The target is plastocyanin from green plants, a small copper protein that carries electrons in photosynthesis. The binder is a helical minibinder of 76 residues.

Target sequence: AQIVKLGGDDGSLAFVPSKISVAAGEAIEFVNNAGFPHNIVFDEDAVPAGVDADAISYDDYLNSKGETVVRKLSTPGVYGVYCEPHAGAGMKMTITVQ

Starting binder sequence: QEERAYKEKIKKMLEELDEEDRRNLLRFLRTWVEANMGGGEGLSEEELLEAAAKDPELRKEFFKKFRRIMRRRKRR

Predicted structure:
């Protein structure tokens, strides 16, 4: 499983790491870490054809350290992900599914 | 005067939402303001709406999030 922190240990508003590569179906564990609240939104303009970005997004806010959201992405391609309230501050990541 | 028009539009958009979605969207605004400007925790609802009406970047993100909320409600 690939671990992605929501917020850096220093409190930075970031996904850590901000670029990952995973196999199709491999579990990605988003772990709320710092600088919350955060959510996990897949960009509808930056997902592979046929992927429903809204369906795989987690819109609710994660408010406590340690809260975890798991996703498995089956369609190969590149996925853009952002935290809605923090995207303007740069909180975005890229997931490549092989 | 353009800010007043945007503020009125944003206010009406919030009125279309149920209580849960409205709270979520207001929390989005507060969190965004805190992250980008500071002081979001101390702002009233009215002041958050004013911030969204004034700041083009926040306004754009607000509309984007509102459209996502409405899309999800239609699918349910």
């Amino acid at each position: 499983a690939q671990i992605v922190k929501l917020g850096g240990d220093d409190g930075s508003l970031a996904f850590v790491p901000s670029k990952i590569s995973v196999a199709a179906g491999e579990a990605i564990e988003f772990v709320n870490n710092a600088g919350f609240p955060h959510n996990i939104v897949f960009d509808e303009d930056a997902v592979p054809a046929g992927v429903d970005a809204d369906a795989i997004s987690y819109d609710d806010y994660l408010n406590s350290k340690g809260e975890t959201v798991v996703r498995k992405l089956s369609t190969p391609g590149v996925y853009g992900v952002y935290c809605e309230p923090h995207a303007g501050a740069g909180m975005k990541m890229t997931i490549t599914v092989q | 005067q353009e800010e007043r028009a945007y503020k009125e539009k944003i206010k009406k958009m919030l009125e279309e939402l149920d209580e849960e979605d409205r709270r979520n969207l207001l929390r989005f605004l507060r969190t965004w303001v805190e992250a980008n400007m500071g002081g979001g925790e101390g702002l009233s609802e009215e002041e958050l709406l004013e911030a969204a009406a004034k700041d083009p970047e926040l306004r754009k993100e607000f509309f984007k999030k509102f459209r996502r909320i409405m899309r999800r409600r239609k699918r349910r």

The site lies mostly on loops and has two parts. The target's Pro37, Tyr61, Pro85 and His86 offer a largely uncharged surface to the binder's helix 2. An acidic patch, including Glu44, Asp52, Asp54, Asp59 and Glu84, faces lysines and arginines on the binder's helix 4. Nothing here is measured: all structures and effects are predictions. Every edit is to the binder, and the starting design serves as the first lead.

## Mutant 1

Once lysine 64 to valine, arginine 72 to histidine and arginine 75 to valine are made, the binder is predicted to grip the target far more loosely than the current lead does.

In the lead, Lys64 rests against the target's Tyr82, while Arg72 and Arg75 form salt bridges to its Asp59 and Asp52. The mutant has no reliably modelled position on the target. Losing three positive charges beside an acidic patch is a likely cause, though no single edit can be blamed.

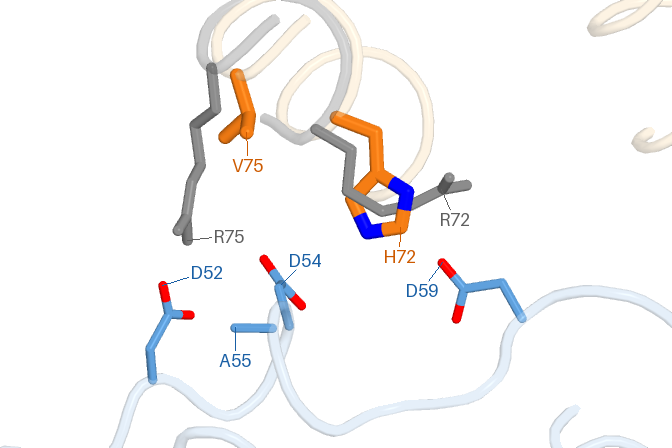
Arginine 72 to histidine and arginine 75 to valine near target Asp52, Asp54 and Asp59, with old side chains gray, new ones orange and target residues blue. The close-ups each come from a single predicted structure, whose polar contacts are dashed; the discussion ignores those that don't recur across predictions.

## Mutant 2

The binder with asparagine 24 to histidine is a stronger predicted hit than the current lead.

Asn24, on helix 2, only grazes the target's Asp59 and Tyr61. His24 lies against Tyr61 and makes a backbone hydrogen bond to it. The larger, flat ring probably suits the tyrosine better than a short amide does. The edit is carried forward.

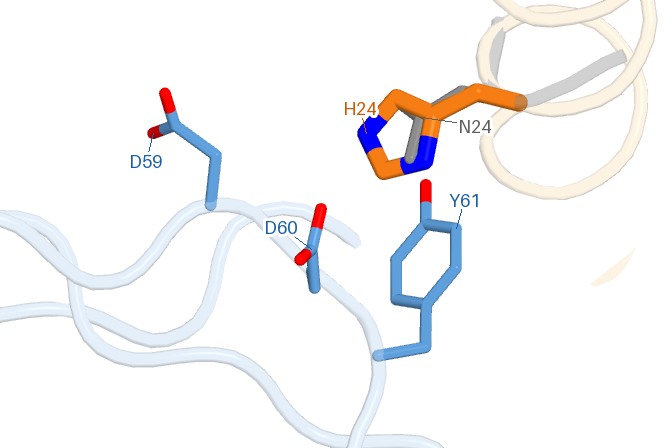
Asparagine 24 to histidine, with target Asp59, Asp60 and Tyr61.

## Mutant 3

Should phenylalanine 28 to histidine, asparagine 36 to glutamine and arginine 68 to leucine be adopted, the target is expected to be held far more weakly.

In the lead, Phe28 covers the target's Glu84 and Pro85, and Asn36 makes only glancing contact. Arg68 rests on target Val41 and pairs with Asp54, Asp59 and Glu84. No dependable complex is modelled for the mutant. Leucine cannot replace those salt bridges and histidine is more polar than phenylalanine, but the edits' effects cannot be separated.

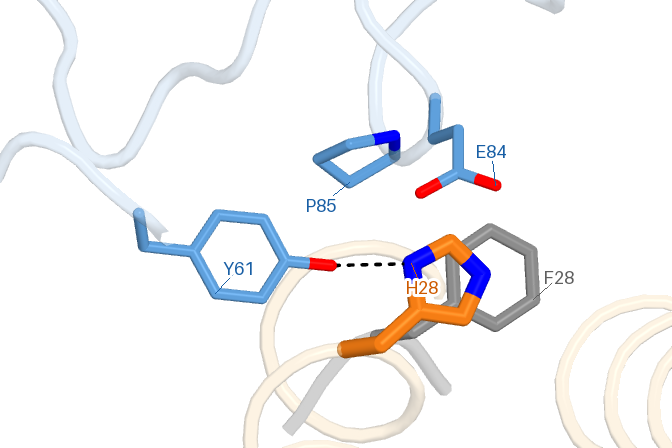
Phenylalanine 28 to histidine, with target Tyr61, Glu84 and Pro85.

## Mutant 4

With asparagine 36 to glutamate, the modelled grip is tighter than the current lead's.

Asn36, on helix 2, just brushes the target's Pro85, Gly88 and Ala89. Glu36 forms a hydrogen bond to the backbone of Ala89, plausibly because its longer side chain brings an acceptor within reach. It joins His24 in the lead.

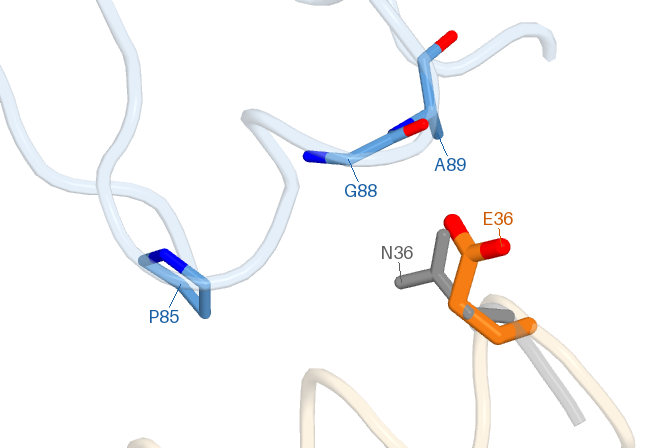
Asparagine 36 to glutamate, with target Pro85, Gly88 and Ala89.

## Mutant 5

The binder with phenylalanine 28 to methionine is a weaker predicted hit than the current lead.

Met28 keeps the backbone hydrogen bond to target Tyr61 and the packing against Glu84 and Pro85. Elsewhere, His24 gains a hydrogen bond to the backbone of target Asp59, while Arg72 stops leaning on that residue. These shifts do not clearly explain the drop. A rigid ring may fit here better than a flexible chain, and Phe28 stays.

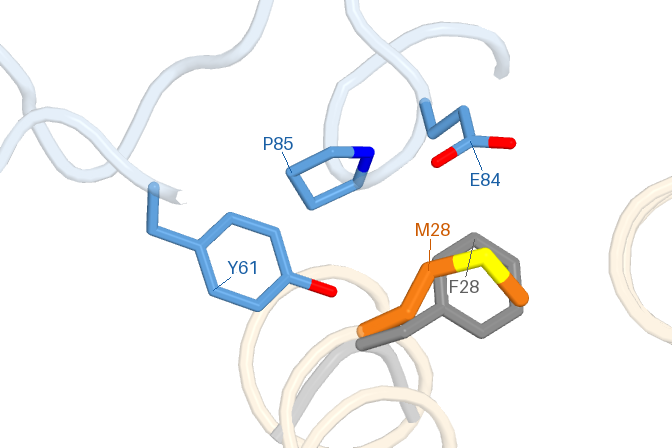
Phenylalanine 28 to methionine, with target Tyr61, Glu84 and Pro85.

## Mutant 6

Should glutamate 15 to arginine, threonine 31 to leucine and arginine 73 to isoleucine be adopted, the target is predicted to be held about as tightly.

Positions 15 and 73 make no lasting contact before or after. On helix 2, Leu31 keeps threonine's contacts with target Pro37 and Pro85 but trades His86 for Tyr61. Arg27 loses contact with target Pro37, and Arg72 lets go of Asp59, suggesting that this salt bridge is dispensable. The lead is unchanged.

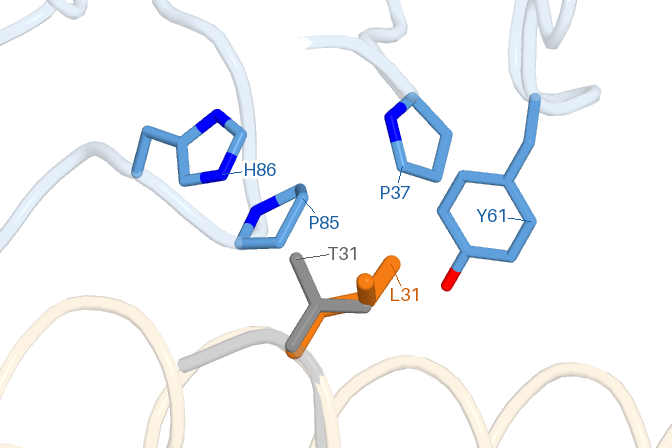
Threonine 31 to leucine, with target Pro37, Tyr61, Pro85 and His86.

## Mutant 7

Once glutamate 61 to threonine is made, the binder is expected to grip about as tightly as the current lead.

This helix 4 position exchanges a faint contact with target Tyr82 for one with Glu84, and the binder's Lys64 gains a salt bridge to target Asp45. Removing a negative charge near the acidic patch is chemically reasonable, but it brings no clear gain alone and is not kept.

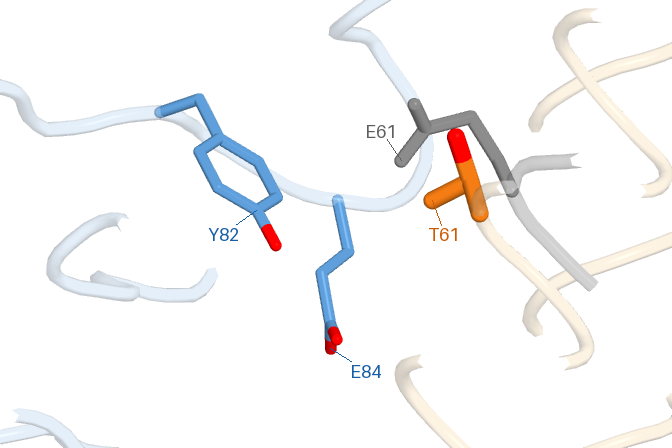
Glutamate 61 to threonine, with target Tyr82 and Glu84.

## Mutant 8

The binder with glycine 42 to glutamate is a comparable hit to the current lead in the predictions.

Neither residue makes sustained contact with the target from this binder loop, which probably explains why the added charge matters little. Gly42 remains.

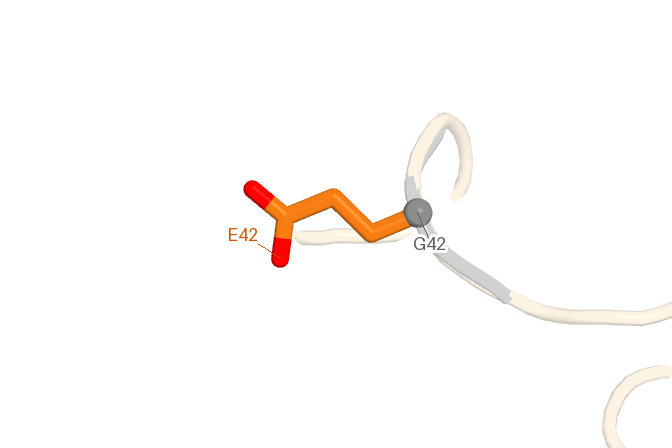
Glycine 42 to glutamate, with no target residue near enough to draw.

## Mutant 9

Should arginine 27 to lysine be adopted, the modelled hold on the target stays about the same.

Like arginine, Lys27 reaches from helix 2 across the target's Pro37 and Tyr61 and hydrogen bonds to Asn63. A long chain ending in a donor seems sufficient. The lead keeps Arg27.

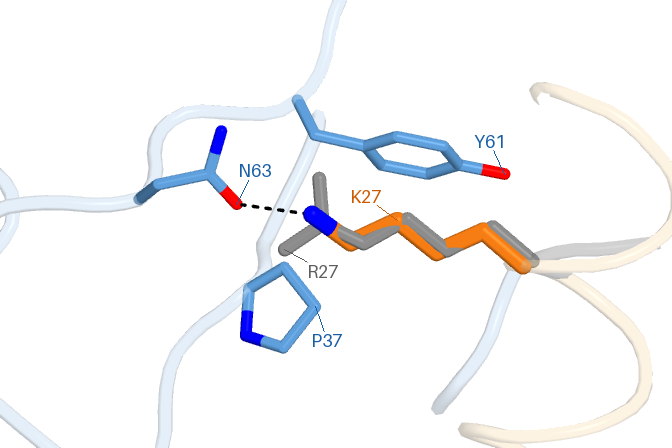
Arginine 27 to lysine, with target Pro37, Tyr61 and Asn63.

## Mutant 10

Once glutamate 61 to threonine, phenylalanine 62 to tyrosine and arginine 73 to isoleucine are made, the binder is predicted to grip more tightly than the current lead.

As in mutant 7, Thr61 skims target Glu84 and Lys64 gains a salt bridge to target Asp45. Positions 62 and 73, also on helix 4, have no persistent target contact before or after. Since Thr61 alone makes little difference, the contacts do not explain the gain, and no one edit can be credited. All three are carried forward.

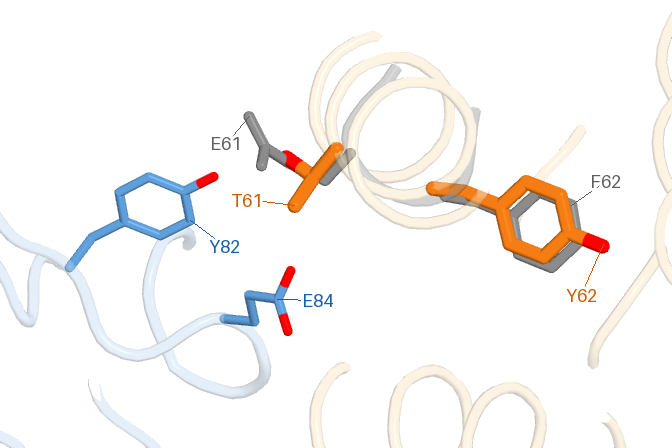
Glutamate 61 to threonine and phenylalanine 62 to tyrosine, with target Tyr82 and Glu84.

## Mutant 11

The binder with glutamate 36 to aspartate is a comparable predicted hit to the current lead.

The shorter side chain loses its packing against target Gly88 and its hydrogen bond to the Ala89 backbone, and Trp32 loses contact with target Pro85. That hydrogen bond therefore seems inessential in this lead. The negative charge shared by glutamate and aspartate may matter more than reach. Glu36 stays.

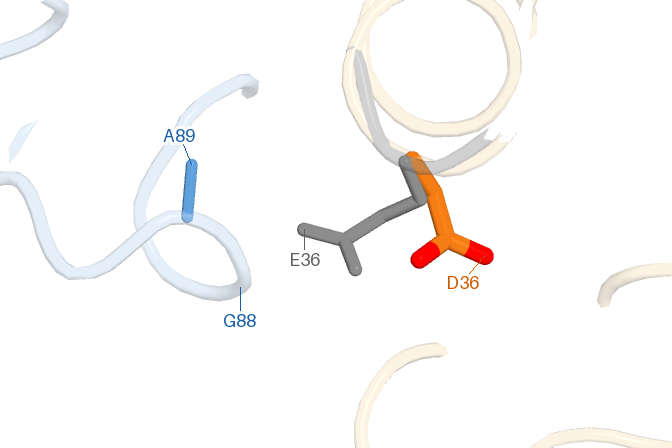
Glutamate 36 to aspartate, with target Gly88 and Ala89.

## Mutant 12

Should phenylalanine 28 to methionine, threonine 31 to leucine and phenylalanine 63 to glutamate be adopted, the target is expected to be held more weakly.

Met28 preserves phenylalanine's contacts, Leu31 loses target His86, and position 63 on helix 4 has no regular target contact either way. Arg27 loses target Pro37, and Arg68 its salt bridge to Asp54. In exchange, His24 bonds to the backbone of target Asp59 and Glu57 pairs with target Lys92. Glu63 might unsettle the binder's own packing, but its effect is not isolated. None of the edits is kept.

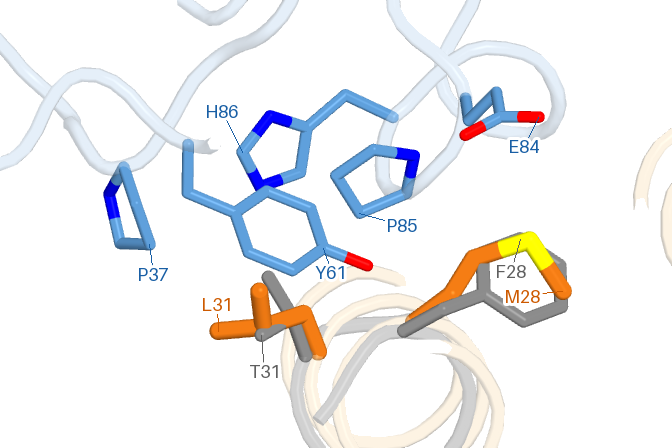
Phenylalanine 28 to methionine and threonine 31 to leucine, with target Pro37, Tyr61, Glu84, Pro85 and His86.

## Mutant 13

With phenylalanine 28 to methionine, threonine 31 to leucine and lysine 65 to alanine, the predicted grip roughly matches the current lead's.

Met28 and Leu31 make the same contacts as in mutant 12. On helix 4, Ala65 gives up lysine's salt bridge to target Glu84, and Arg68 again loses Asp54. His24 now touches target Asp59 and hydrogen bonds to Glu84, and Glu57 pairs with target Lys92, which may compensate. Methionine's cost thus appears to depend on the surrounding sequence. The lead is unchanged.

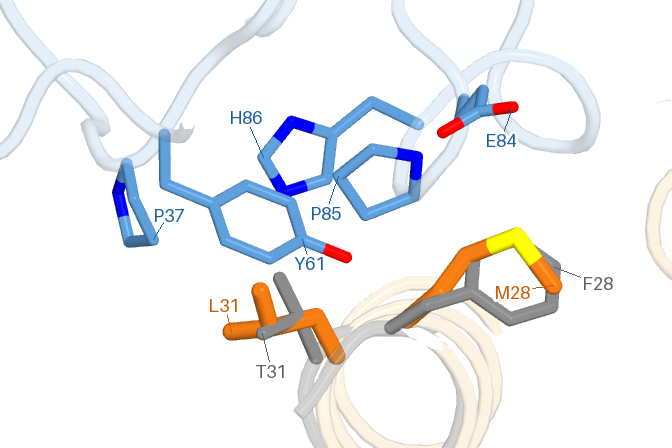
Phenylalanine 28 to methionine and threonine 31 to leucine in this mutant, with target Pro37, Tyr61, Glu84, Pro85 and His86.

## Mutant 14

The binder with glutamate 2 to serine is a comparable hit to the current lead, as modelled.

Position 2 lies at the start of helix 1, where neither side chain engages the target. Glu2 remains.

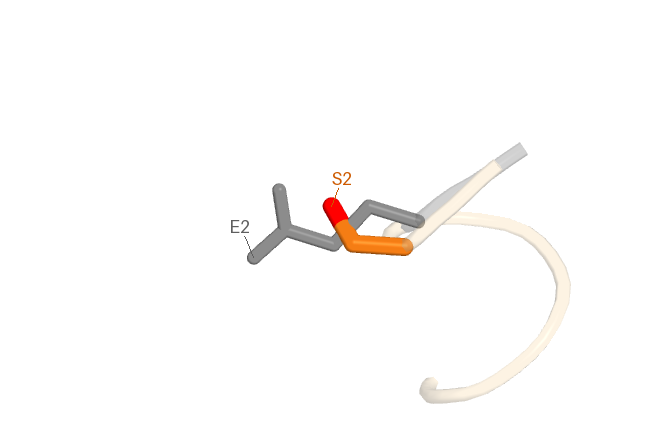
Glutamate 2 to serine, with no target residue near enough to draw.

## Mutant 15

Should glutamate 57 to phenylalanine be adopted, the target is predicted to be held about equally tightly.

Glu57, on helix 4, only skirts the target's Ala87 and Gly88, whereas Phe57 settles against both. These small residues may offer too little surface to reward a large ring. The edit is not kept.

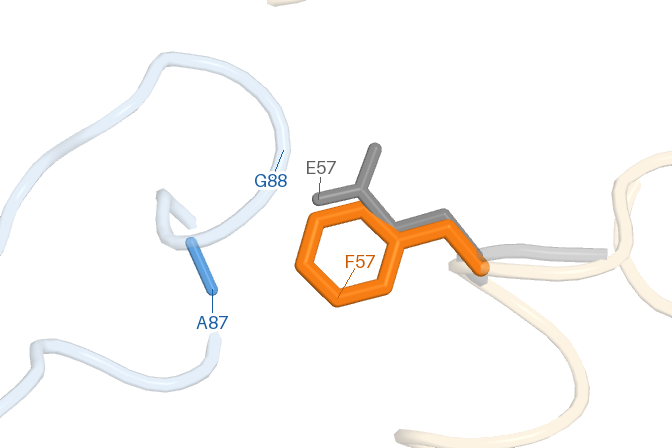
Glutamate 57 to phenylalanine, with target Ala87 and Gly88.

## Mutant 16

Once glutamate 57 to arginine is made, the binder is expected to grip much as the current lead does.

Arg57 turns glutamate's faint contact into packing against target Gly88 and a hydrogen bond to its backbone. Acidic, aromatic and basic side chains all fare alike, suggesting that this position contributes little. Glu57 stays.

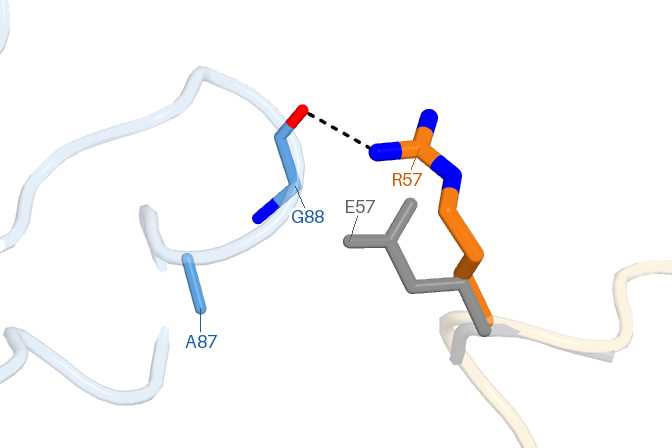
Glutamate 57 to arginine, with target Ala87 and Gly88.

## The resulting design

The best design is mutant 10, which carries His24, Glu36, Thr61, Tyr62 and Ile73. It is predicted to bind far better than the starting design, with a confidently modelled interface.

Final binder sequence: QEERAYKEKIKKMLEELDEEDRRHLLRFLRTWVEAEMGGGEGLSEEELLEAAAKDPELRKTYFKKFRRIMRRIKRR

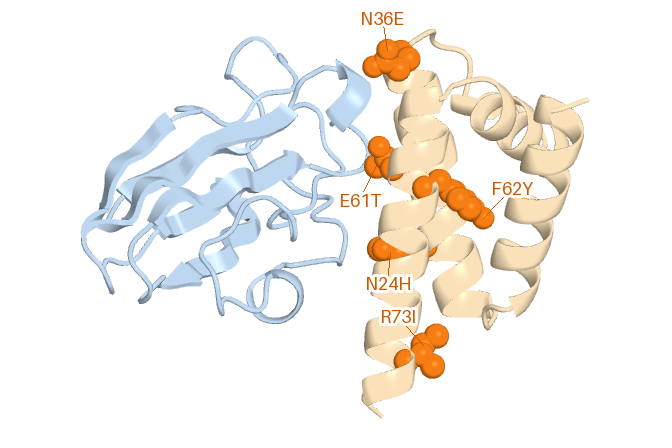
The final complex, with the target pale blue, the binder pale orange and side chains that differ from the start as orange spheres.

## What the target wants

On helix 2, the predictions favor histidine at 24 against target Tyr61, arginine or lysine at 27 reaching Asn63, and phenylalanine at 28 over Glu84 and Pro85. Threonine at 31 and tryptophan at 32 complete the packing around target Pro85, although leucine at 31 is tolerated in some combinations. An acidic side chain is favored at 36, near target Gly88 and Ala89.

On helix 4, they favor long, positively charged side chains facing the acidic patch. Lys64 pairs with target Asp43 and Asp45, Lys65 with Glu84, Arg68 with Asp54, Asp59 and Glu84, Arg71 with Glu44 and Asp54, and Arg75 with Asp52. Thr61, Tyr62 and Ile73 are supported as a set.

The predictions argue against removing several positive charges at once, replacing Phe28 and Arg68 together, or using methionine at 28 on its own. The edits tried at positions 2, 42 and 57 leave predicted binding about the same, even where they add contacts.